# A minibinder against ParB, side chain by side chain

A tryptophan marks this site on the chromosome partitioning protein ParB from Burkholderiaceae. It lies in a strand, where a histidine of the 63-residue starting binder rests against it. All structures here are predicted, and every binding outcome is inferred from them without measurement.

Target sequence: MSTRYSRLIAPDREKFLDLLRREAQNRKKANPGQILSVYQNELAKSYSYSNWSMMHRHVSRMKQSQFDDFCSKVLANLRTNVANISLREQRPKVKCALFSPNIGYVAREFKDGDPQAIVLADATKIKAEMESNDVYYYNAGKVHMHKGYLKSGLFEIPLVAPRSEYLHWIEGFHQVNAAIELGMKVIPVGTSLALAQELKSLVGTANPTGSREQFDFSGCEATVM

Starting binder: MQEKLELLRKKLEEFHAMDEVEKEDFKKVVKLFKEVEKVMPDNPEFKKLERLFEKIYHRNFGR

Backbone model:
Amino acid sequence: MSTRYSRLIAPDREKFLDLLRREAQNRKKANPGQILSVYQNELAKSYSYSNWSMMHRHVSRMKQSQFDDFCSKVLANLRTNVANISLREQRPKVKCALFSPNIGYVAREFKDGDPQAIVLADATKIKAEMESNDVYYYNAGKVHMHKGYLKSGLFEIPLVAPRSEYLHWIEGFHQVNAAIELGMKVIPVGTSLALAQELKSLVGTANPTGSREQFDFSGCEATVM
Amino acid sequence: MQEKLELLRKKLEEFHAMDEVEKEDFKKVVKLFKEVEKVMPDNPEFKKLERLFEKIYHRNFGR
Repeated sequence: MSTRYSRLIAPDREKFLDLLRREAQNRKKANPGQILSVYQNELAKSYSYSNWSMMHRHVSRMKQSQFDDFCSKVLANLRTNVANISLREQRPKVKCALFSPNIGYVAREFKDGDPQAIVLADATKIKAEMESNDVYYYNAGKVHMHKGYLKSGLFEIPLVAPRSEYLHWIEGFHQVNAAIELGMKVIPVGTSLALAQELKSLVGTANPTGSREQFDFSGCEATVM
Repeated sequence: MQEKLELLRKKLEEFHAMDEVEKEDFKKVVKLFKEVEKVMPDNPEFKKLERLFEKIYHRNFGR
């Protein structure tokens, strides 16, 4: 176990990012042959960001409670057996974006400034909730468009809110249909943090940790569950 | 408030019958919808109109 992280304190964001930059430098020293940005990007990817710049931006902008939790997890990981990172062939991940509803409509379940969450949904369960919704419809042209986005590695996350009588579907019928038609077994679905456990109970995948690696949430200001 | 509920019903039924709904016209109904929702969210007629509102929204403005 490396002792160089045993005395680490939960720093402010700039000091935290400097710690991670120094970790990348140390990995380069231990395994030369790649430029520093490769090690920086590999470090960011190990925490589910597409690259260093996106991680840096998200850490700089996330809410304090999100930062405290992220910082604690990263520091705990750095205090354990951290092997030298070698360059690996990167499998493409689906880059996800939180969806902003059209025309500025904000459902009553979302208060201004509320934290958002992403639930990794079982495709069969979210499909059943979608198809049982009395406002559901299929639009082949829009589904085709979203299939094109997915084939390019891009996914706009659906936005929903559980209610007592039904799942309120704010946006995302076309994205879910596109994902299902391309054979995805797990589909990221967005909601408010306050509703995330309820959504997870309705549609959550049995294997969220294993499924998370298929997706890049670095552009999402949201808690992944 | 009953007058606003009836106005909301009339506007939503008009939009439901249209082939295309103009974005600026619908935004005015969003405002009226939120006003009625604030006062009577549990009213059975409002709940029916809420479902109609969602249907119109998805068919015209869903992405």

Each candidate mutates the running best, initially the starting binder. Residues belong to the binder unless marked as the target's.

## Helix 2, helix 3 and the tail

The first candidate has methionine in place of Phe15, which has no steady target contact in helix 1, and glutamate in place of Lys23, which touches target Ile103 from helix 2. Against the running best, the prediction reads equivalent. Glu23 keeps that contact, suggesting that charge matters little here.

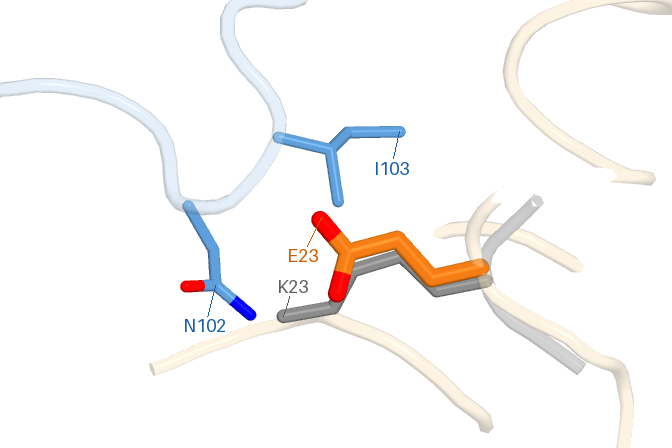
Glutamate in place of Lys23 near target Ile103, with the old side chain gray, the new one orange and target residues blue. Dashes in these pictures mark polar contacts in a single prediction; the description keeps to bonds found in a majority of the models.

Methionine in place of His58 changes a helix 3 residue nestled among target Val135, Tyr137, Trp169 and Phe173. This leaves the predicted hold about as it was. Met58 retains packing against target Phe173 and a backbone hydrogen bond to target Tyr137, which may suffice.

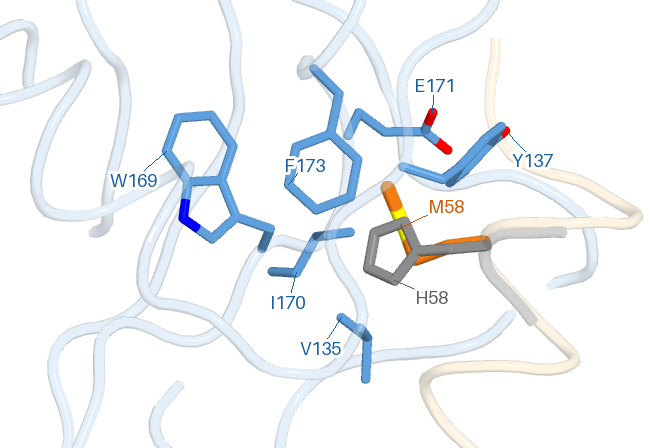
Methionine in place of His58 among target Val135, Tyr137, Trp169 and Phe173.

Arginine in place of Lys47 alters a helix 3 residue salt-bridged to target Glu165. The mutation is predicted to be neutral for binding. The bridge disappears and Arg47 sits near the like-charged target Arg108, so that bridge seems dispensable.

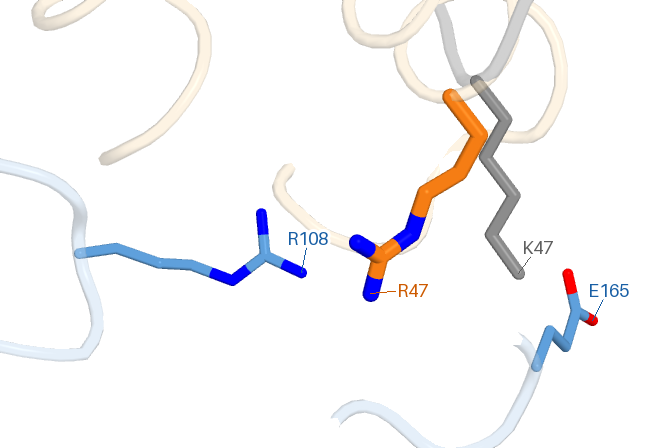
Arginine in place of Lys47, with target Arg108 and Glu165.

Next come leucine in place of Lys27, against target Ile103, and serine in place of Arg63, the tail residue whose partners include target Phe99, Glu156 and Glu171. The computed call is neutral. Leu27 keeps its contact, while Ser63 loses the salt bridge to target Glu156 but adds a hydrogen bond to target Glu171, perhaps compensating.

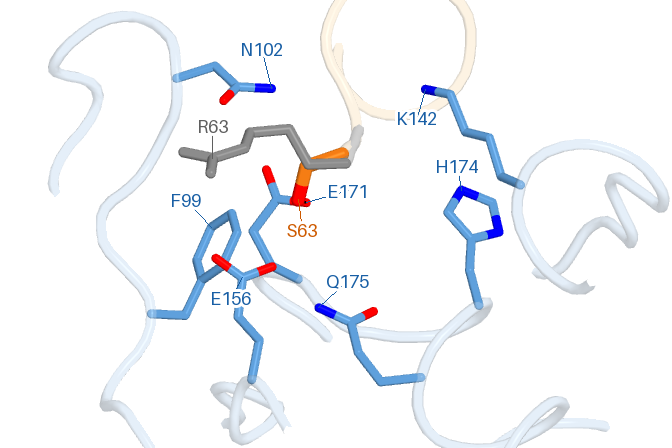
Serine in place of Arg63 near target Phe99, Glu156 and Glu171.

## Helix 3 and the edge at target Ile103

Methionine in place of Glu54 removes a salt bridge to target Arg163 and a hydrogen bond to target Tyr166, beside target His168. Against the running best, the prediction reads far better, and the mutation is carried forward. Met54 lies against target Tyr105 and His168, and Val30 and Phe33 now reach that tyrosine too. A flexible nonpolar chain probably suits these rings better than a carboxylate, which is costly to bury, and may let both helices close around the tyrosine.

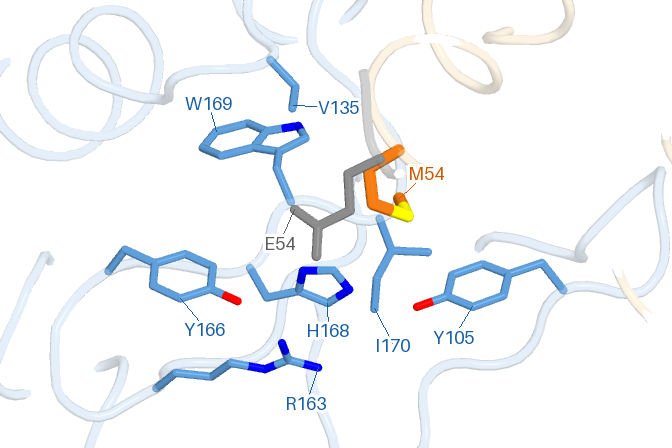
Methionine in place of Glu54 among target Tyr105, Arg163, Tyr166 and His168.

Isoleucine in place of Tyr57 and lysine in place of Phe61 remove two rings that touch target Ile103; Tyr57 also hydrogen-bonds to target Glu171. The predicted hold becomes far looser. The binder cannot be placed reliably, so lost aromatic packing is only a plausible cause, and neither mutation can be singled out.

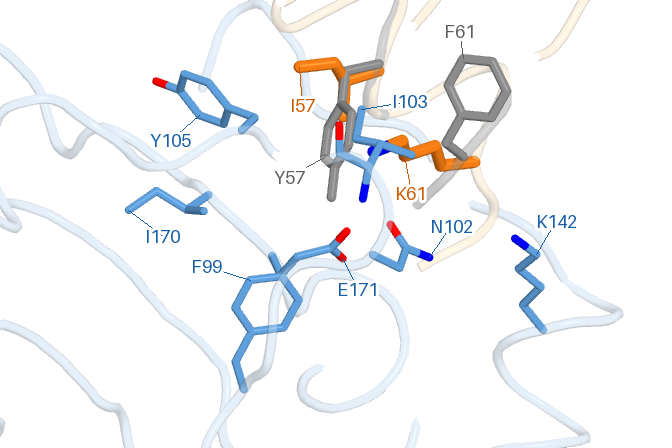
Isoleucine in place of Tyr57 and lysine in place of Phe61, overlaid on the earlier pose near target Ile103 and Glu171.

Tyrosine in place of Arg51 changes a residue that bridges to target Asp134 and hydrogen-bonds to target Asn133 and His168. Applied to this binder, it is predicted to be detrimental. Tyr51 merely leans on target Asp134 and Val135, apparently a poor exchange for a charged network.

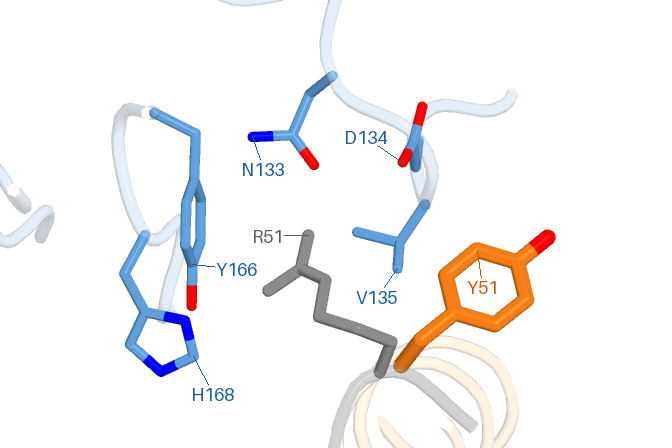
Tyrosine in place of Arg51 beside target Asn133, Asp134 and Val135.

Arginine in place of Lys27 keeps a positive charge where helix 2 meets target Ile103. The modelled effect on binding is neutral. Arg27 only grazes the isoleucine; with leucine also tolerated, this position seems undemanding.

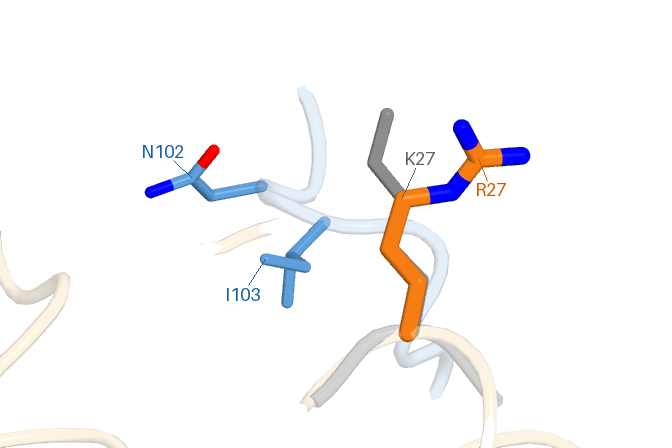
Arginine in place of Lys27 near target Asn102 and Ile103.

Histidine in place of Arg59, against target Tyr137, accompanies valine in place of Phe61, against target Ile103. The computed comparison with the running best reads equivalent. His59 keeps its contact while Val61 hardly reaches the target, suggesting that the ring at 61 is not essential.

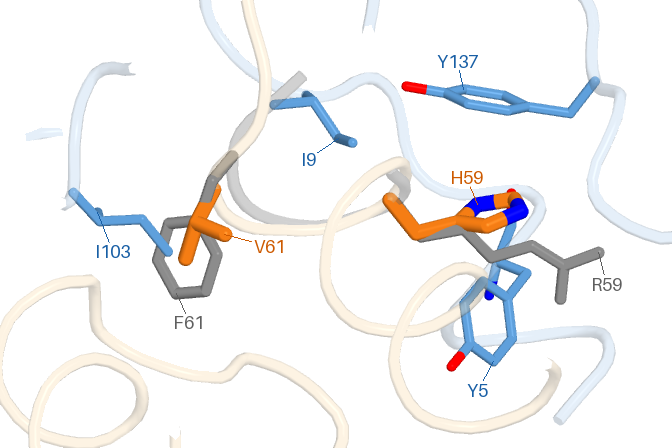
Histidine in place of Arg59 and valine in place of Phe61 near target Tyr137 and Ile103, with the old binder overlaid on the new pose.

## The tail and the face around target Tyr105

Glutamine in place of Glu50 removes the charge paired with target Arg108 and Arg163, while asparagine in place of Gly62 enlarges a tail residue whose backbone bonds to target Lys142. The pair leaves the predicted hold far looser. No trustworthy arrangement emerges; lost salt bridges, a crowded tail or both could be responsible.

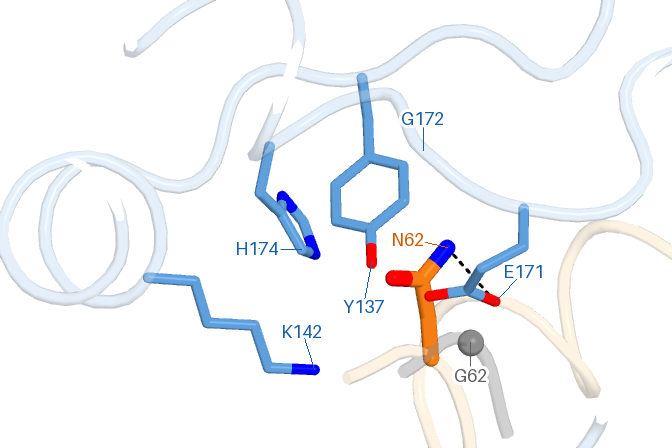
Asparagine in place of Gly62 near target Lys142, Glu171 and His174.

Another candidate has methionine in place of Lys34, which hydrogen-bonds from helix 2 to the backbone of target Val106, and serine in place of Gly62, beside target Lys142. Together they are predicted to be beneficial, and both join the running best. Met34 rests on target Tyr105, which gains a hydrogen bond from Glu37, while Met54 shifts to target Val106. Ser62 keeps the backbone bond and adds a hydrogen bond to target His174. Either the nonpolar cover or the new hydroxyl could explain the gain.

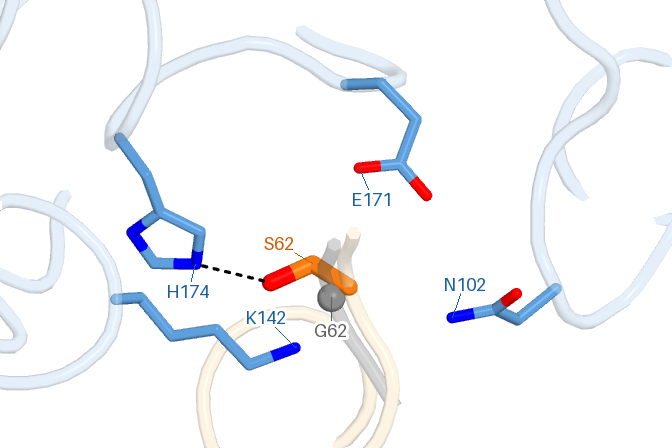
Serine in place of Gly62 near target Lys142 and His174.

Glutamate in place of Arg59 reverses the charge against target Tyr137. The computed call is neutral. Glu59 touches the same ring, so this contact probably depends little on charge.

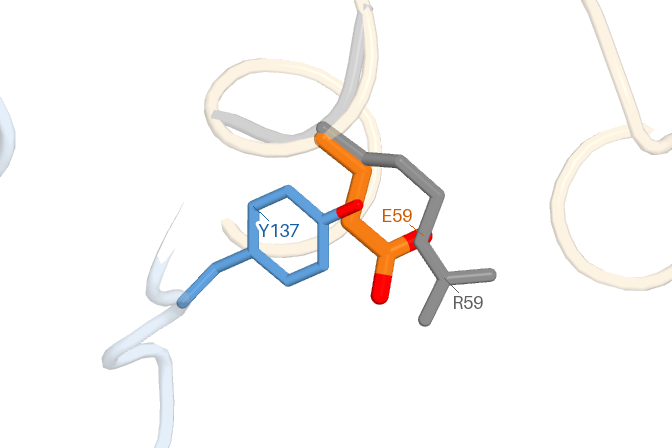
Glutamate in place of Arg59 beside target Tyr137, with the old binder overlaid on the new pose.

Lysine in place of Met34, on target Tyr105, comes with tyrosine in place of Phe53, which brushes target Val106 from helix 3. Against the running best, the prediction reads far worse. Lys34 still meets target Tyr105 and Tyr53 skims it, but Val30 loses that ring and Met54 loses target Val106. Added polarity may unsettle the nonpolar cluster, though neither mutation is isolated.

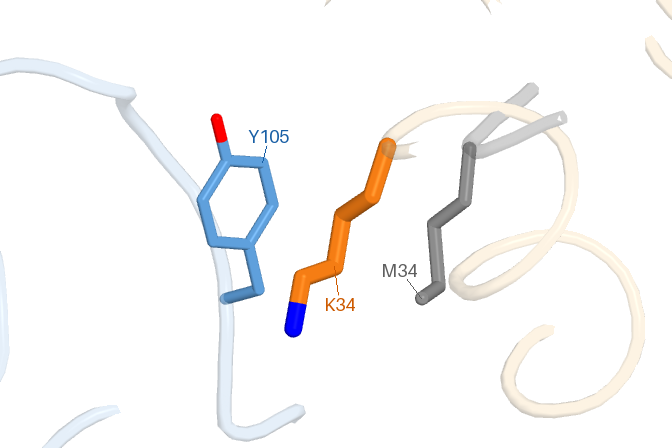
Lysine in place of Met34 beside target Tyr105.

Isoleucine in place of Phe26, on target Ile103, is paired with methionine in place of His58, among target Val135, Trp169 and Phe173. The modelled hold is looser. Both new residues make contact, but Tyr57 loses target Glu171 and Phe61 loses target Ile103. Met58 alone is neutral in the starting binder, so the cause may be Ile26, the combination or the changed background.

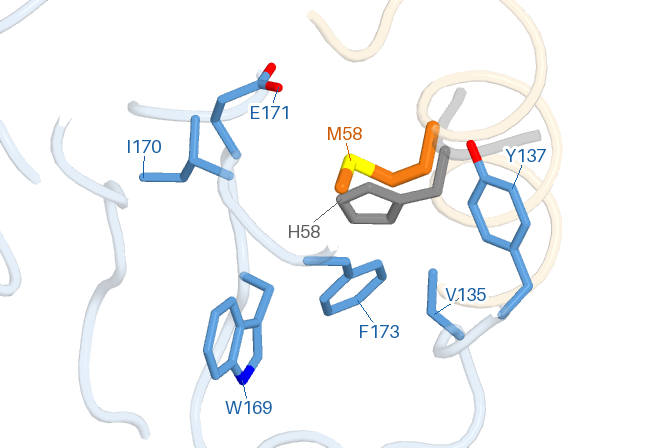
Methionine in place of His58 among target Val135, Trp169, Ile170 and Phe173.

Histidine in place of Arg63 changes the residue that touches target Phe99 and Glu171 and bridges to target Glu156. It is predicted to be neutral for binding. His63 keeps that packing and hydrogen-bonds to target Glu156, apparently an adequate substitute.

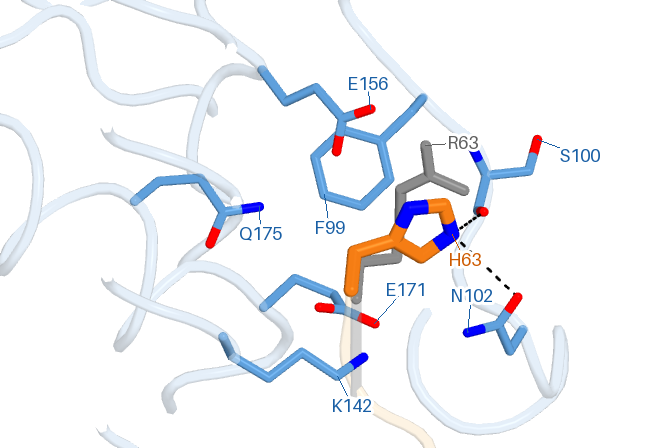
Histidine in place of Arg63 near target Phe99, Glu156 and Glu171.

Glutamine in place of Glu37, which bridges to target Arg108 and hydrogen-bonds to target Tyr105, comes with methionine in place of Arg63, the partner of target Glu156. The computed call is strongly unfavorable. Gln37 scarcely reaches either partner, Glu50 also loses target Arg108, and Met63 keeps two backbone bonds but no salt bridge. Since position 63 tolerates serine and histidine, disruption around target Arg108 seems the likelier cause, but methionine is untested alone.

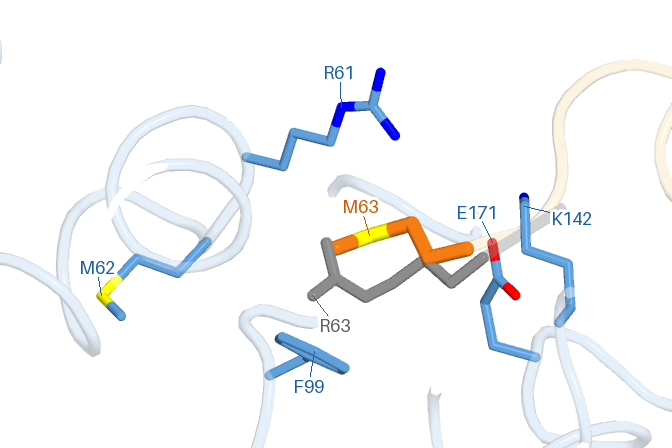
Methionine in place of Arg63 near target Phe99, Lys142 and Glu171, with the old binder overlaid on the new pose.

## The whole interface

The overall best carries methionine in place of Glu54, methionine in place of Lys34 and serine in place of Gly62. It is predicted to bind far better than the starting binder, with a confidently modelled interface.

Final binder: MQEKLELLRKKLEEFHAMDEVEKEDFKKVVKLFMEVEKVMPDNPEFKKLERLFMKIYHRNFSR

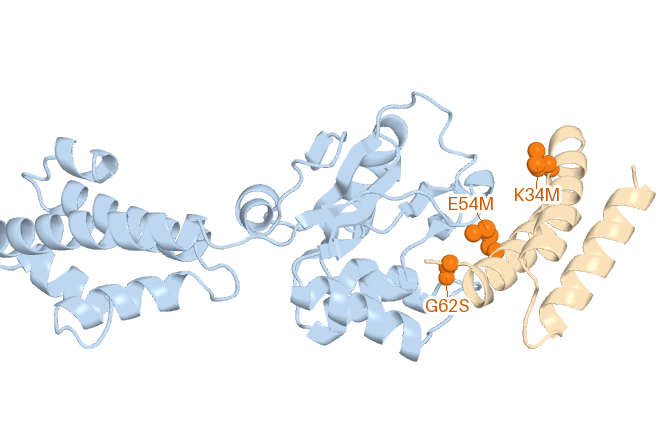
The final complex, with the target pale blue, the binder pale orange and side chains that differ from the start as orange spheres.

The predictions favor a nonpolar center around target Tyr105, Val106 and His168. Methionine at 54 has the clearest support, with Val30, Phe33 and Met34 covering the tyrosine. Around this center they favor complementary charges: Glu37 and Glu50 facing the target's arginines, and Arg51 facing target Asp134. Tyr57 against target Ile103 and Glu171, and a small Ser62 near target His174, complete the pattern. Apart from positions 51 and 54, these preferences rest on paired mutations or contacts alone.

Positions 23, 27, 47, 59 and 63 accept some variety without predicted gain. The predictions disfavor tyrosine at 51 and, less certainly, neutralizing Glu37 or Glu50, adding polarity at 34 and 53, or trading the rings at 26 and 57 for isoleucine.